# Designing a minibinder against a four-helix copper-binding protein: a residue-by-residue walkthrough

The target is a four-helix bundle copper-binding protein from Priestia, and the sequence used here may be only one domain of it.

Target sequence: MTKQECLKALRQCLAACNTCYTECLKEKDINHMRECIKTDRQCAMIVSLTMKTIELEGSFVKETCELCAMVCDQCAKECEKHDPPHCKECAQACKVCAAACRELVA

The site is mostly a helical surface. A greasy strip runs through the target's M45, I46, L49, L67, M70 and V71, with F60 adding an aromatic ring from a loop. Around it sit charged and polar residues: K38, Q42, K52, T53, E63, T64, E66 and Q74.

The binder is an 82-residue minibinder, and its helices 3 and 4 do most of the touching.

Starting design: NKLKEKIKEKLEEIIKKFPELLKLKDKIIEIIMKLVEEYKETKDFSVLFKYYEEIKNDPDFAKLPEENLHILLVAMFKILKN

Predicted starting complex, target first:
């Protein structure tokens, strides 16, 4: 896993989480989507931090990637419970991102 | 008391090179104790982000360099994992 390949997965995950967040807010039953909305926000925040850490060659890249992978797994697990395509796409992007983060620091 | 001592030991090791965090050590320990207790009750990982947001809004921490806030998030994560 190269740095650039991991950053690509992180960028795609960030976009998917932000899209999923905004599309979930448009659902008729927004209360059904509460946990998905919450995890999308948390995942986006950690993914952004992880991208900055990798790009700037900052301290604690390994620990940050481990946290990112855990958060992405939780986001994917929550999002795949839901039928809308933005949820399924977010779950898949989060799974790819979690794997990339773990492989980068393995 | 045993929990507090374990948290103190782990925290000091993680932040030993960050003097501004060392100055705030007792306050950080109190926050992490609340984090650990709430996580044990809820099993909800989002508790981590709740307390991280409280830290970012606290005047003592808000003026710190971003790297210090990042290491504090790492410390909170590592302590929850154990």
């Amino acid at each position: 896993m190269t740095k650039q390949e991991c950053l690509k997965a992180l960028r795609q995950c960030l976009a998917a989480c932000n899209t999923c967040y905004t599309e979930c807010l448009k659902e008729k039953d927004i209360n059904h989507m509460r946990e998905c909305i919450k995890t999308d926000r948390q995942c986006a925040m950690i993914v952004s931090l992880t991208m900055k850490t990798i790009e700037l060659e900052g301290s604690f890249v390994k620990e940050t990637c481990e946290l990112c992978a855990m958060v992405c797994d939780q986001c994917a697990k929550e999002c795949e419970k839901h039928d809308p395509p933005h949820c399924k796409e977010c779950a898949q992007a989060c799974k790819v991102c979690a794997a990339a983060c773990r492989e980068l620091v393995a | 008391n045993k929990l507090k001592e374990k948290i103190k030991e782990k925290l000091e090791e993680i932040i030993k090179k960050f003097p501004e965090l060392l100055k705030l050590k007792d306050k950080i320990i109190e926050i992490i104790m609340k984090l650990v207790e709430e996580y044990k009750e809820t099993k909800d990982f989002s508790v981590l982000f709740k307390y991280y947001e409280e830290i970012k809004n606290d005047p003592d921490f808000a003026k710190l360099p971003e790297e210090n806030l990042h290491i504090l998030l790492v410390a909170m994560f590592k302590i929850l994992k154990n």

Keep in mind that both the structures and the binding outcomes below come from computation; nothing here has been measured. Each variant is compared with the working design, meaning the best one so far.

## 1. E13->K

E13 is on the binder's helix 1 and has no steady contact with the target. The substitution swaps a negative side chain for a positive one.

A change is made to the binder: E13->K. The predicted outcome for binding is no change, so the starting design remains the working design. K13 doesn't reach the target either, which probably explains why even a charge reversal goes unnoticed here.

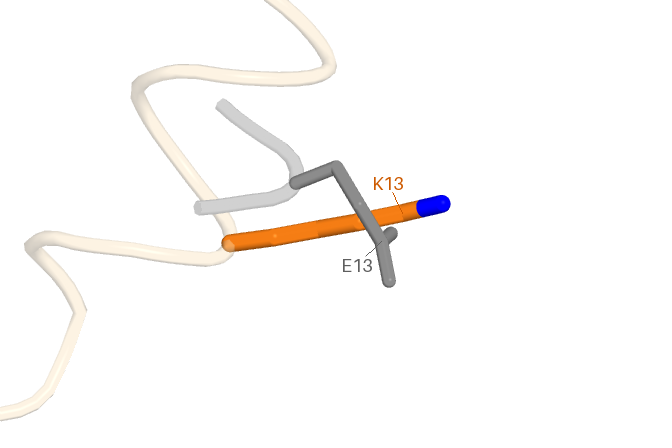
Close-up of E13->K, with the old side chain in gray and the new one in orange; no target residue (these would be blue) is close enough to be drawn. Only one of the repeated predictions is pictured each time, with dashes for its possible hydrogen bonds; only those that persist from model to model count as bonds in the text.

## 2. K78->M

K78 is near the end of the binder's helix 4, where it makes only slight contact with the target's E63. The substitution trades a charged chain for a flexible, greasy one.

K78->M likely makes the binder tighter than the working design, and it is carried forward. In the model, M78 lies against the target's F60 and E63. The likely reason is that methionine offers F60 a hydrophobic partner, which lysine does poorly.

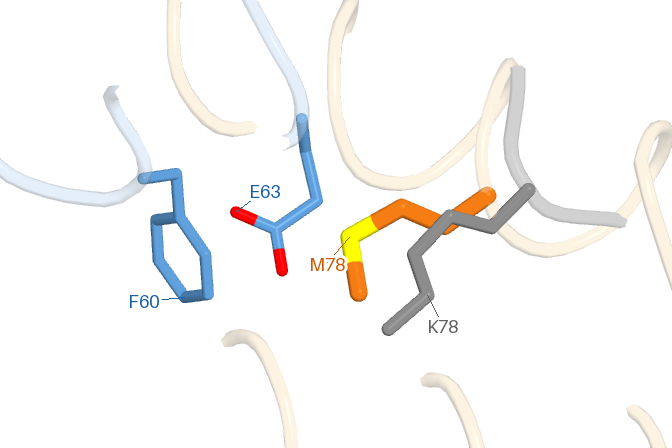
Close-up of K78->M beside the target's F60 and E63.

## 3. H70->V

H70 is in the middle of helix 4. It sits against the target's L49 and T53 and hydrogen-bonds to the target's T64. Valine is smaller and can't form a side-chain hydrogen bond.

Swap in H70->V and the binder is predicted to end up weaker, so the working design stays as it was. V70 keeps only the contact with the target's L49, and the salt bridge between the binder's E66 and the target's K52 disappears too. Losing polar contact around the threonines probably contributes.

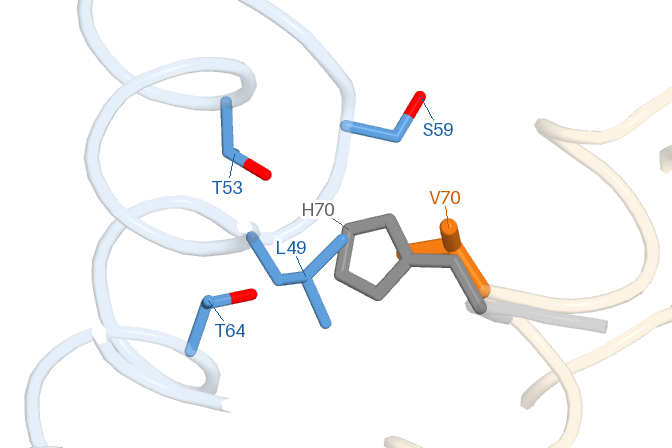
Close-up of H70->V, with the target's L49, T53, S59 and T64.

## 4. K10->L / H70->I

Two substitutions arrive together. K10, on helix 1, has no steady contact with the target. H70 has the contacts just described: the target's L49 and T53, plus the hydrogen bond to T64.

With K10->L / H70->I in place, the predicted outcome for binding is a decline, and the variant is dropped. L10 still touches nothing on the target, while I70 keeps L49 and loses both threonines. That points towards position 70, but this pair alone can't separate the two effects.

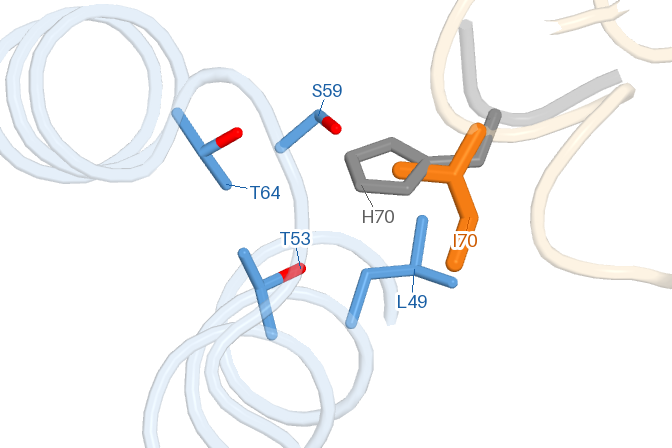
Close-up of H70->I from this double variant, with the target's L49, T53, S59 and T64.

## 5. E66->Y / K81->E

Both positions are on helix 4, and both carry charge pairs. The binder's E66 forms a salt bridge with the target's K52, and the binder's K81 forms one with the target's own E66. The variant makes the first position neutral and aromatic, and reverses the charge at the second.

E66->Y / K81->E likely makes for a much looser binder than the working design, which is kept. The model no longer places the binder dependably, so no new contacts can be read. A plausible reason is electrostatic: one salt bridge loses its charge, and the other would set glutamate against glutamate. How the damage divides between the two is unknown.

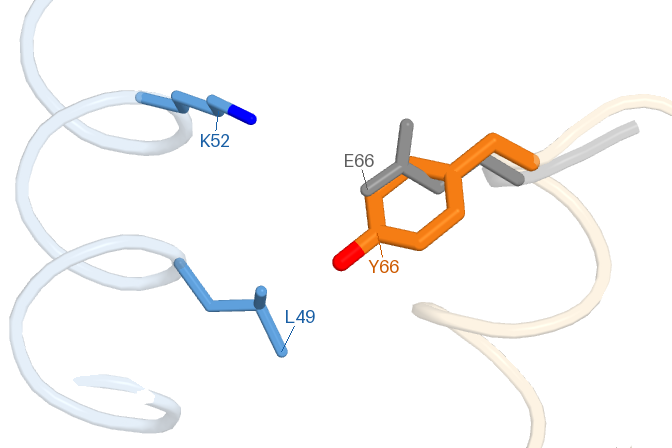
Close-up of E66->Y, with the target's L49 and K52.

## 6. F49->Q / V74->Q

F49, on helix 3, is buried among the target's Q42, M45, I46 and V71. V74, on helix 4, rests against the target's F60. Both become glutamine, which is polar and uncharged.

Swap in F49->Q / V74->Q and the binder is predicted to end up far weaker; the working design is unchanged. Again there is no trustworthy placement from which to read contacts. Putting polar side chains where the target offers mostly greasy surface is the likely problem, though the pair doesn't show which position matters more.

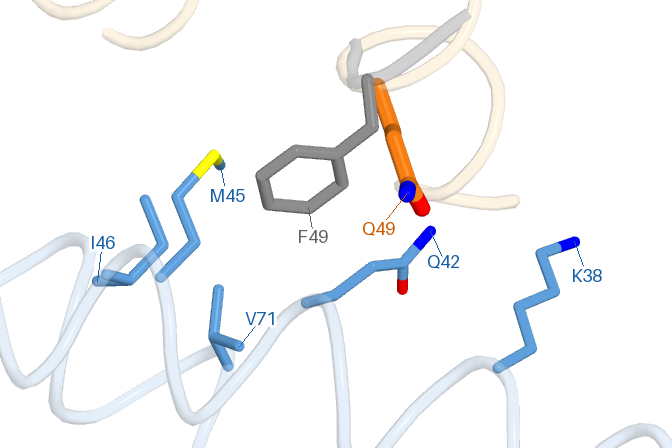
Close-up of F49->Q, with the variant laid onto the earlier design's pose, near the target's K38, Q42, M45, I46 and V71.

## 7. V74->F

Here V74 changes alone. It touches the target's F60, and the substitution puts a much larger aromatic ring in its place. On paper, ring against ring could look attractive.

A single change is made to the binder, V74->F, and the predicted outcome for binding is a large decline. The variant is set aside. The model gives no reliable pose, so the cause can't be seen directly; the likeliest guess is that phenylalanine is too bulky for this spot.

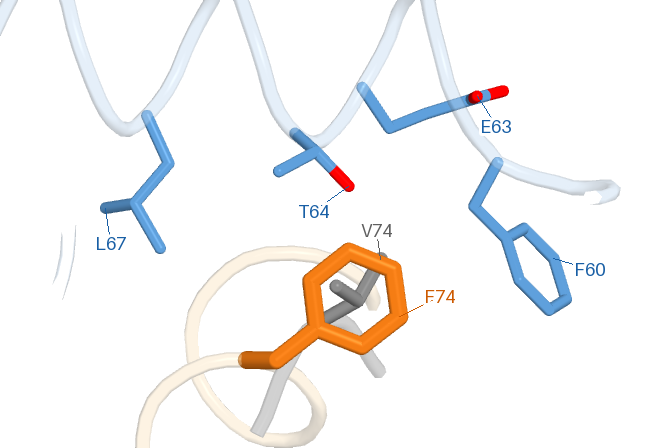
Close-up of V74->F, with the target's F60, E63, T64 and L67.

## 8. H70->I

This variant takes the position 70 substitution from the earlier pair and tests it without the helix 1 change. H70 still contacts the target's L49 and T53 and hydrogen-bonds to T64.

H70->I likely makes the binder looser than the working design, which stays in place. I70 retains the target's L49 only. So isoleucine at 70 is enough for a predicted decline without any help from K10->L. As with valine, a greasy side chain can't replace histidine's polar contact.

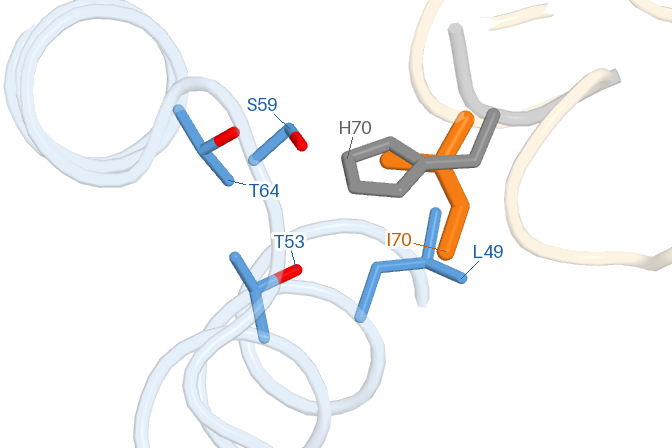
Close-up of H70->I as a single substitution, with the target's L49, T53, S59 and T64.

## 9. S46->D

S46 is on helix 3, making light contact with the target's K38 and Q42 in the working design. Aspartate brings a negative charge to a position facing a lysine.

Swap in S46->D and the binder is predicted to end up stronger, so this becomes the working design. D46 now forms a salt bridge with the target's K38. Opposite charges meeting is the natural explanation.

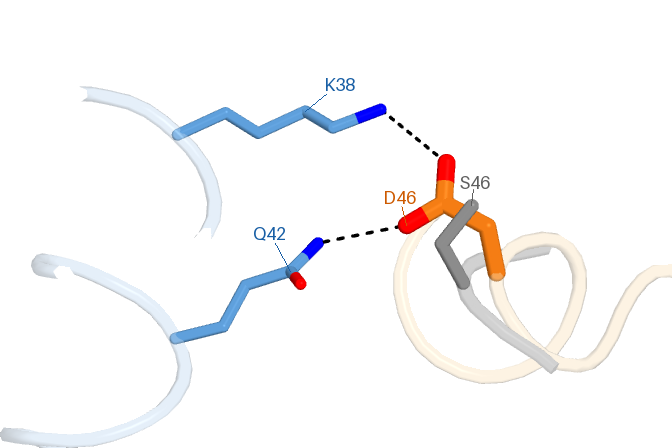
Close-up of S46->D, with the target's K38 and Q42.

## 10. F45->L / V74->F

F45, on helix 3, sits against the target's M70, and V74, on helix 4, against the target's F60. The first loses its aromatic ring while the second gains one.

With F45->L / V74->F, the predicted outcome for binding is a large decline, and the working design is retained. Locally the contacts look respectable: L45 meets the target's L67 and M70, F74 meets F60 and E63, and the binder's D46 gains a hydrogen bond to the target's Q74. But the binder's H70 loses T53 and T64, and its L73 loses L67. A bulky ring at 74 may push its neighbors out of place, which would fit the earlier V74->F result. The share owed to F45->L is not isolated.

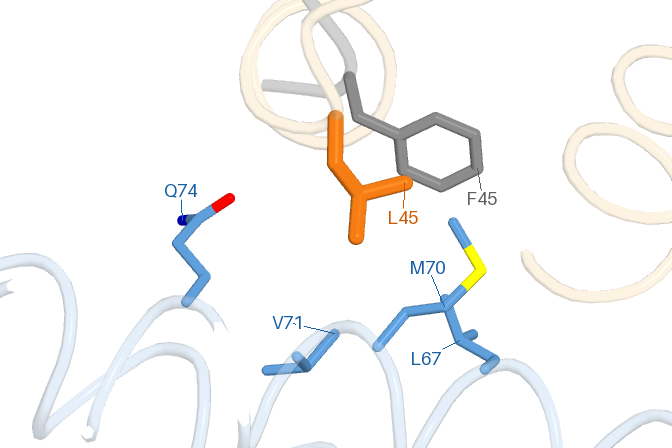
Close-up of F45->L, with the target's L67, M70, V71 and Q74.

## 11. H70->G

Position 70 now loses its side chain altogether. In the working design, H70 contacts the target's L49 and T53 and hydrogen-bonds to both T53 and T64.

H70->G likely makes a looser binder than the working design, so it isn't carried forward. G70 only grazes the target's L49. The binder's K17, L73 and V74 pick up the target's S59, I46 and E63 respectively, but V74 and M78 both let go of F60. The loss of the histidine's contacts, and of those to F60, probably outweighs the gains.

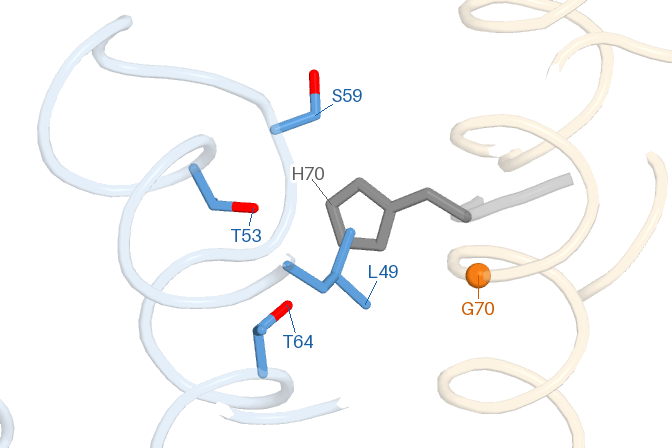
Close-up of H70->G in this version of the design, with the target's L49, T53, S59 and T64.

## 12. M78->I

M78, which came in with an earlier substitution, touches the target's F60 and E63. Isoleucine is also greasy, but shorter and branched.

Swap in M78->I and the binder is predicted to end up weaker; M78 stays. I78 still meets the target's E63 but no longer reaches F60. Hydrophobic character alone doesn't seem to be enough here, and methionine's length probably matters.

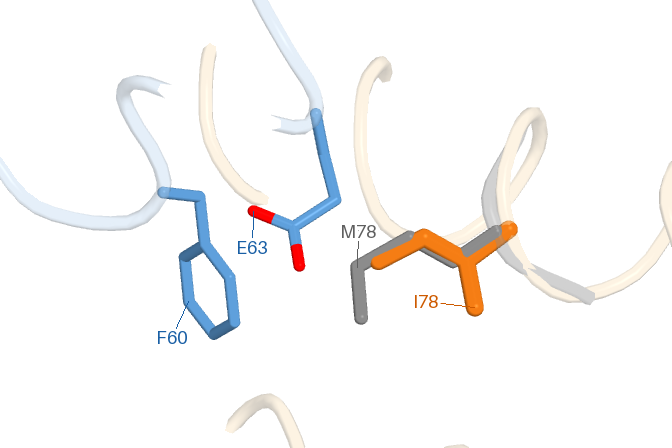
Close-up of M78->I, with the target's F60 and E63.

## 13. Y39->F / V74->I

Y39 is on helix 2, with no steady contact with the target; the substitution removes its hydroxyl. V74, on helix 4, rests on the target's F60, and isoleucine is slightly larger while staying aliphatic.

A double change is made to the binder, Y39->F / V74->I, and the predicted outcome for binding is an improvement. Both substitutions enter the working design. F39 still doesn't touch the target, whereas I74 now contacts F60, E63 and T64. The extra reach at 74 is a reasonable explanation, but the two were never tested apart.

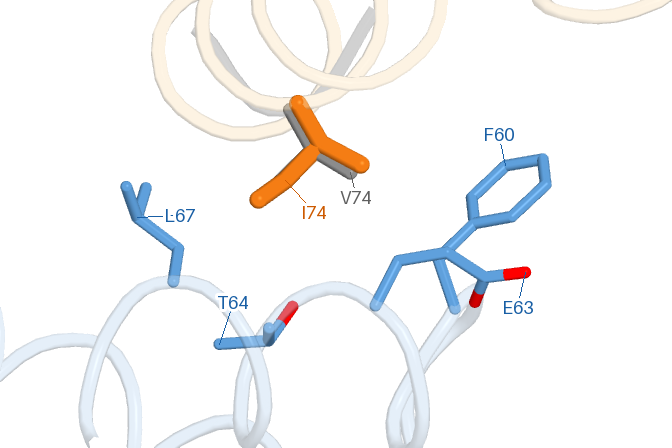
Close-up of V74->I, with the target's F60, E63, T64 and L67.

## 14. I29->V

I29 is on helix 2 and has no steady contact with the target. Valine is a close relative, slightly smaller.

I29->V likely makes the binder neither tighter nor looser than the working design, which is left alone. V29 doesn't meet the target either. A small, conservative trim away from the interface would be expected to pass quietly.

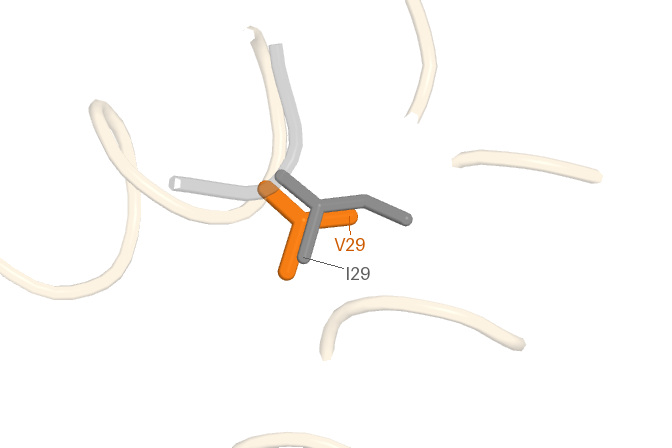
Close-up of I29->V, where no target residue is close enough to be drawn.

## 15. H70->G

This is the same substitution as before, now in a binder that carries F39 and I74. Here H70 contacts the target's L49, T53 and T64, with hydrogen bonds to both threonines.

Swap in H70->G this time and the binder is predicted to bind just like the working design, which keeps its histidine. G70 again only grazes L49. The binder's L48 and L73 gain the target's L67 and M45, while F49 loses I46, E66 loses L49 and I74 loses E63. The contacts don't clearly explain why glycine is tolerated here and not earlier. The value of H70 seems to depend on its surroundings.

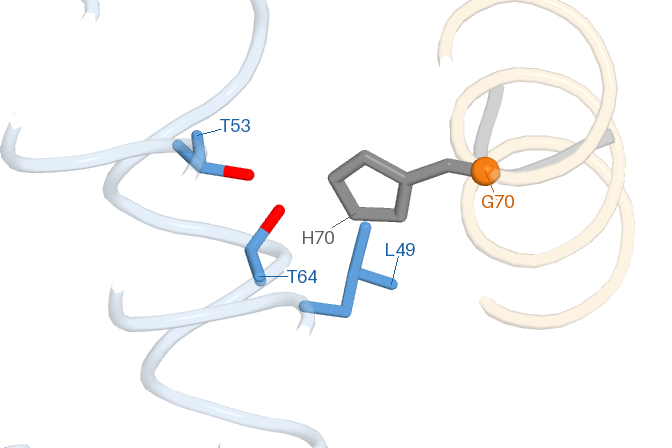
Close-up of H70->G in the updated design, with the target's L49, T53 and T64.

## 16. M78->R

M78 touches the target's F60 and E63. Arginine is long and positively charged, so it could pair with that glutamate.

With M78->R, the predicted outcome for binding is a large decline, and the variant is rejected. The salt bridge with the target's E63 does form, but contact with F60 is gone. The binder's E66 also loses L49, and its H70 loses the hydrogen bond to T53. The new charge pair apparently doesn't pay for the lost hydrophobic contact.

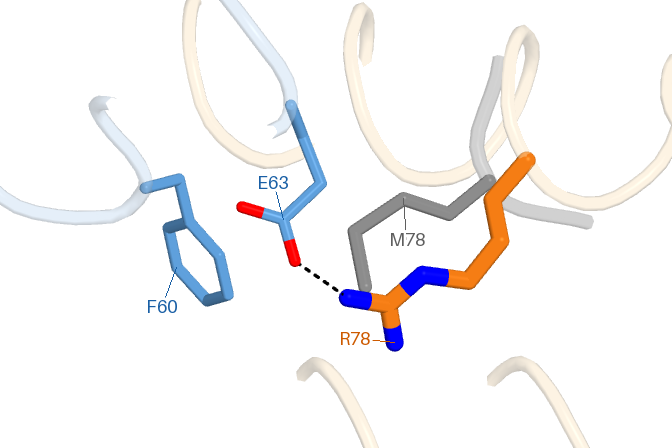
Close-up of M78->R, with the target's F60 and E63.

## 17. F18->H / E37->K

F18 is in a binder loop, where it brushes the target's S59. E37, on helix 2, has no steady contact with the target. One substitution replaces a greasy ring with a more polar one, and the other reverses a charge.

F18->H / E37->K likely makes the binder neither tighter nor looser, and the working design stands. Neither H18 nor K37 contacts the target, and the binder's H70 loses its hydrogen bond to T53. Both positions are marginal to the interface, which probably accounts for the result.

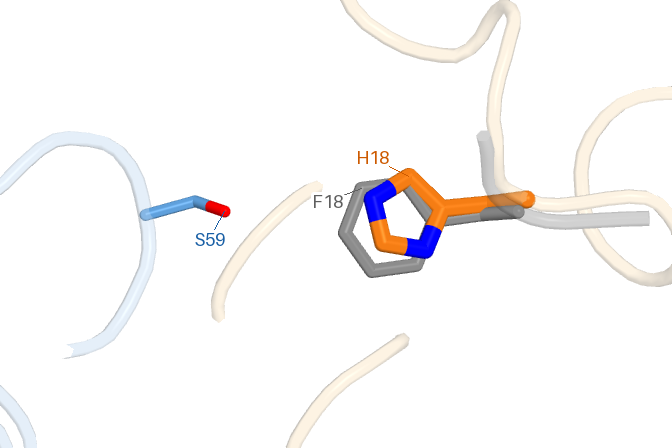
Close-up of F18->H, with the target's S59.

## 18. K6->L / F77->L

K6, on helix 1, has no steady contact with the target. F77, on helix 4, lies against the target's E66, L67 and M70. Both become leucine.

Swap in K6->L / F77->L and the binder is predicted to end up far weaker, so the working design holds. L6 remains out of contact. L77 keeps the target's L67 and M70 but loses E66. Elsewhere, the binder's F45 gains Q74, while I14 loses F60, E66 loses L49 and H70 loses its hydrogen bond to T53. Leucine's smaller, non-aromatic side chain probably fills the space less well, although K6->L was not tested separately.

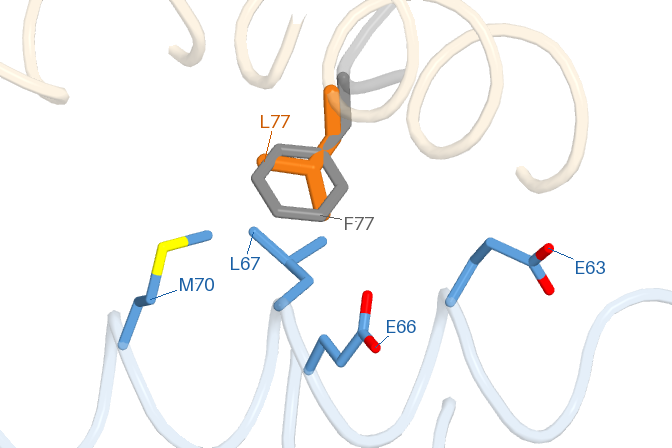
Close-up of F77->L, with the target's E63, E66, L67 and M70.

## 19. N68->D

N68 is on helix 4 but has no steady contact with the target. The substitution adds a negative charge at nearly the same size.

One change is made to the binder, N68->D, and the predicted outcome for binding is no change. The working design is kept. D68 doesn't touch the target. The binder's E66 loses L49 and its H70 loses the hydrogen bond to T53, yet the prediction hardly moves, so those two contacts are probably not decisive on their own.

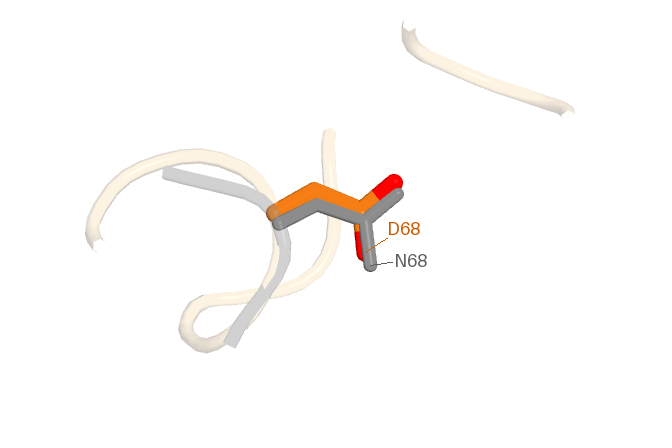
Close-up of N68->D, where no target residue is close enough to be drawn.

## Where the design ends up

The best design overall carries four substitutions relative to the start: Y39->F, S46->D, V74->I and K78->M. It is predicted to bind far more strongly than the starting design.

Final design: NKLKEKIKEKLEEIIKKFPELLKLKDKIIEIIMKLVEEFKETKDFDVLFKYYEEIKNDPDFAKLPEENLHILLIAMFMILKN

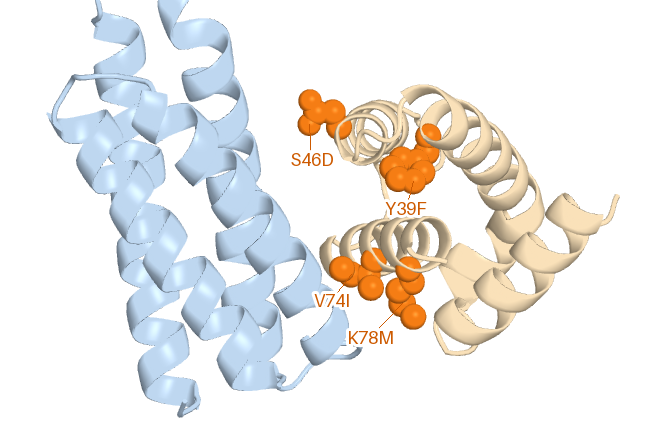
The whole final complex, with the target in pale blue, the binder in pale orange, and the side chains that differ from the start as orange spheres.

## What this target wants from a binder

The predictions favor a binder that covers the greasy strip with hydrophobic side chains and places charges only where the target has an opposite charge to meet them.

On helix 4, position 78 wants a long, flexible, uncharged chain against the target's F60: methionine is favored over lysine, isoleucine and arginine. Position 74 wants a mid-sized aliphatic. Isoleucine looks best, though it arrived with Y39->F; phenylalanine alone is strongly disfavored, and glutamine fared badly alongside F49->Q. Large aromatics at 77 and 49 look worth keeping, since the variants that replaced them fell sharply, but each carried a second substitution.

Position 70 is less settled. Histidine suits the target's L49, T53 and T64, and valine and isoleucine are disfavored, yet glycine costs something in one version of the design and nothing evident in a later one.

For charge, an acid at 46 suits the target's K38. Keeping E66 opposite the target's K52 and K81 opposite the target's E66 is prudent, because disturbing both together is predicted to be very costly.

Avoid polar side chains facing the greasy strip, oversized rings at 74, and a charge at 78 in place of contact with F60. Substitutions at 13, 29 and 68, and the pair at 18 and 37, barely shift the predictions, so effort is better spent on helices 3 and 4 where they face the target.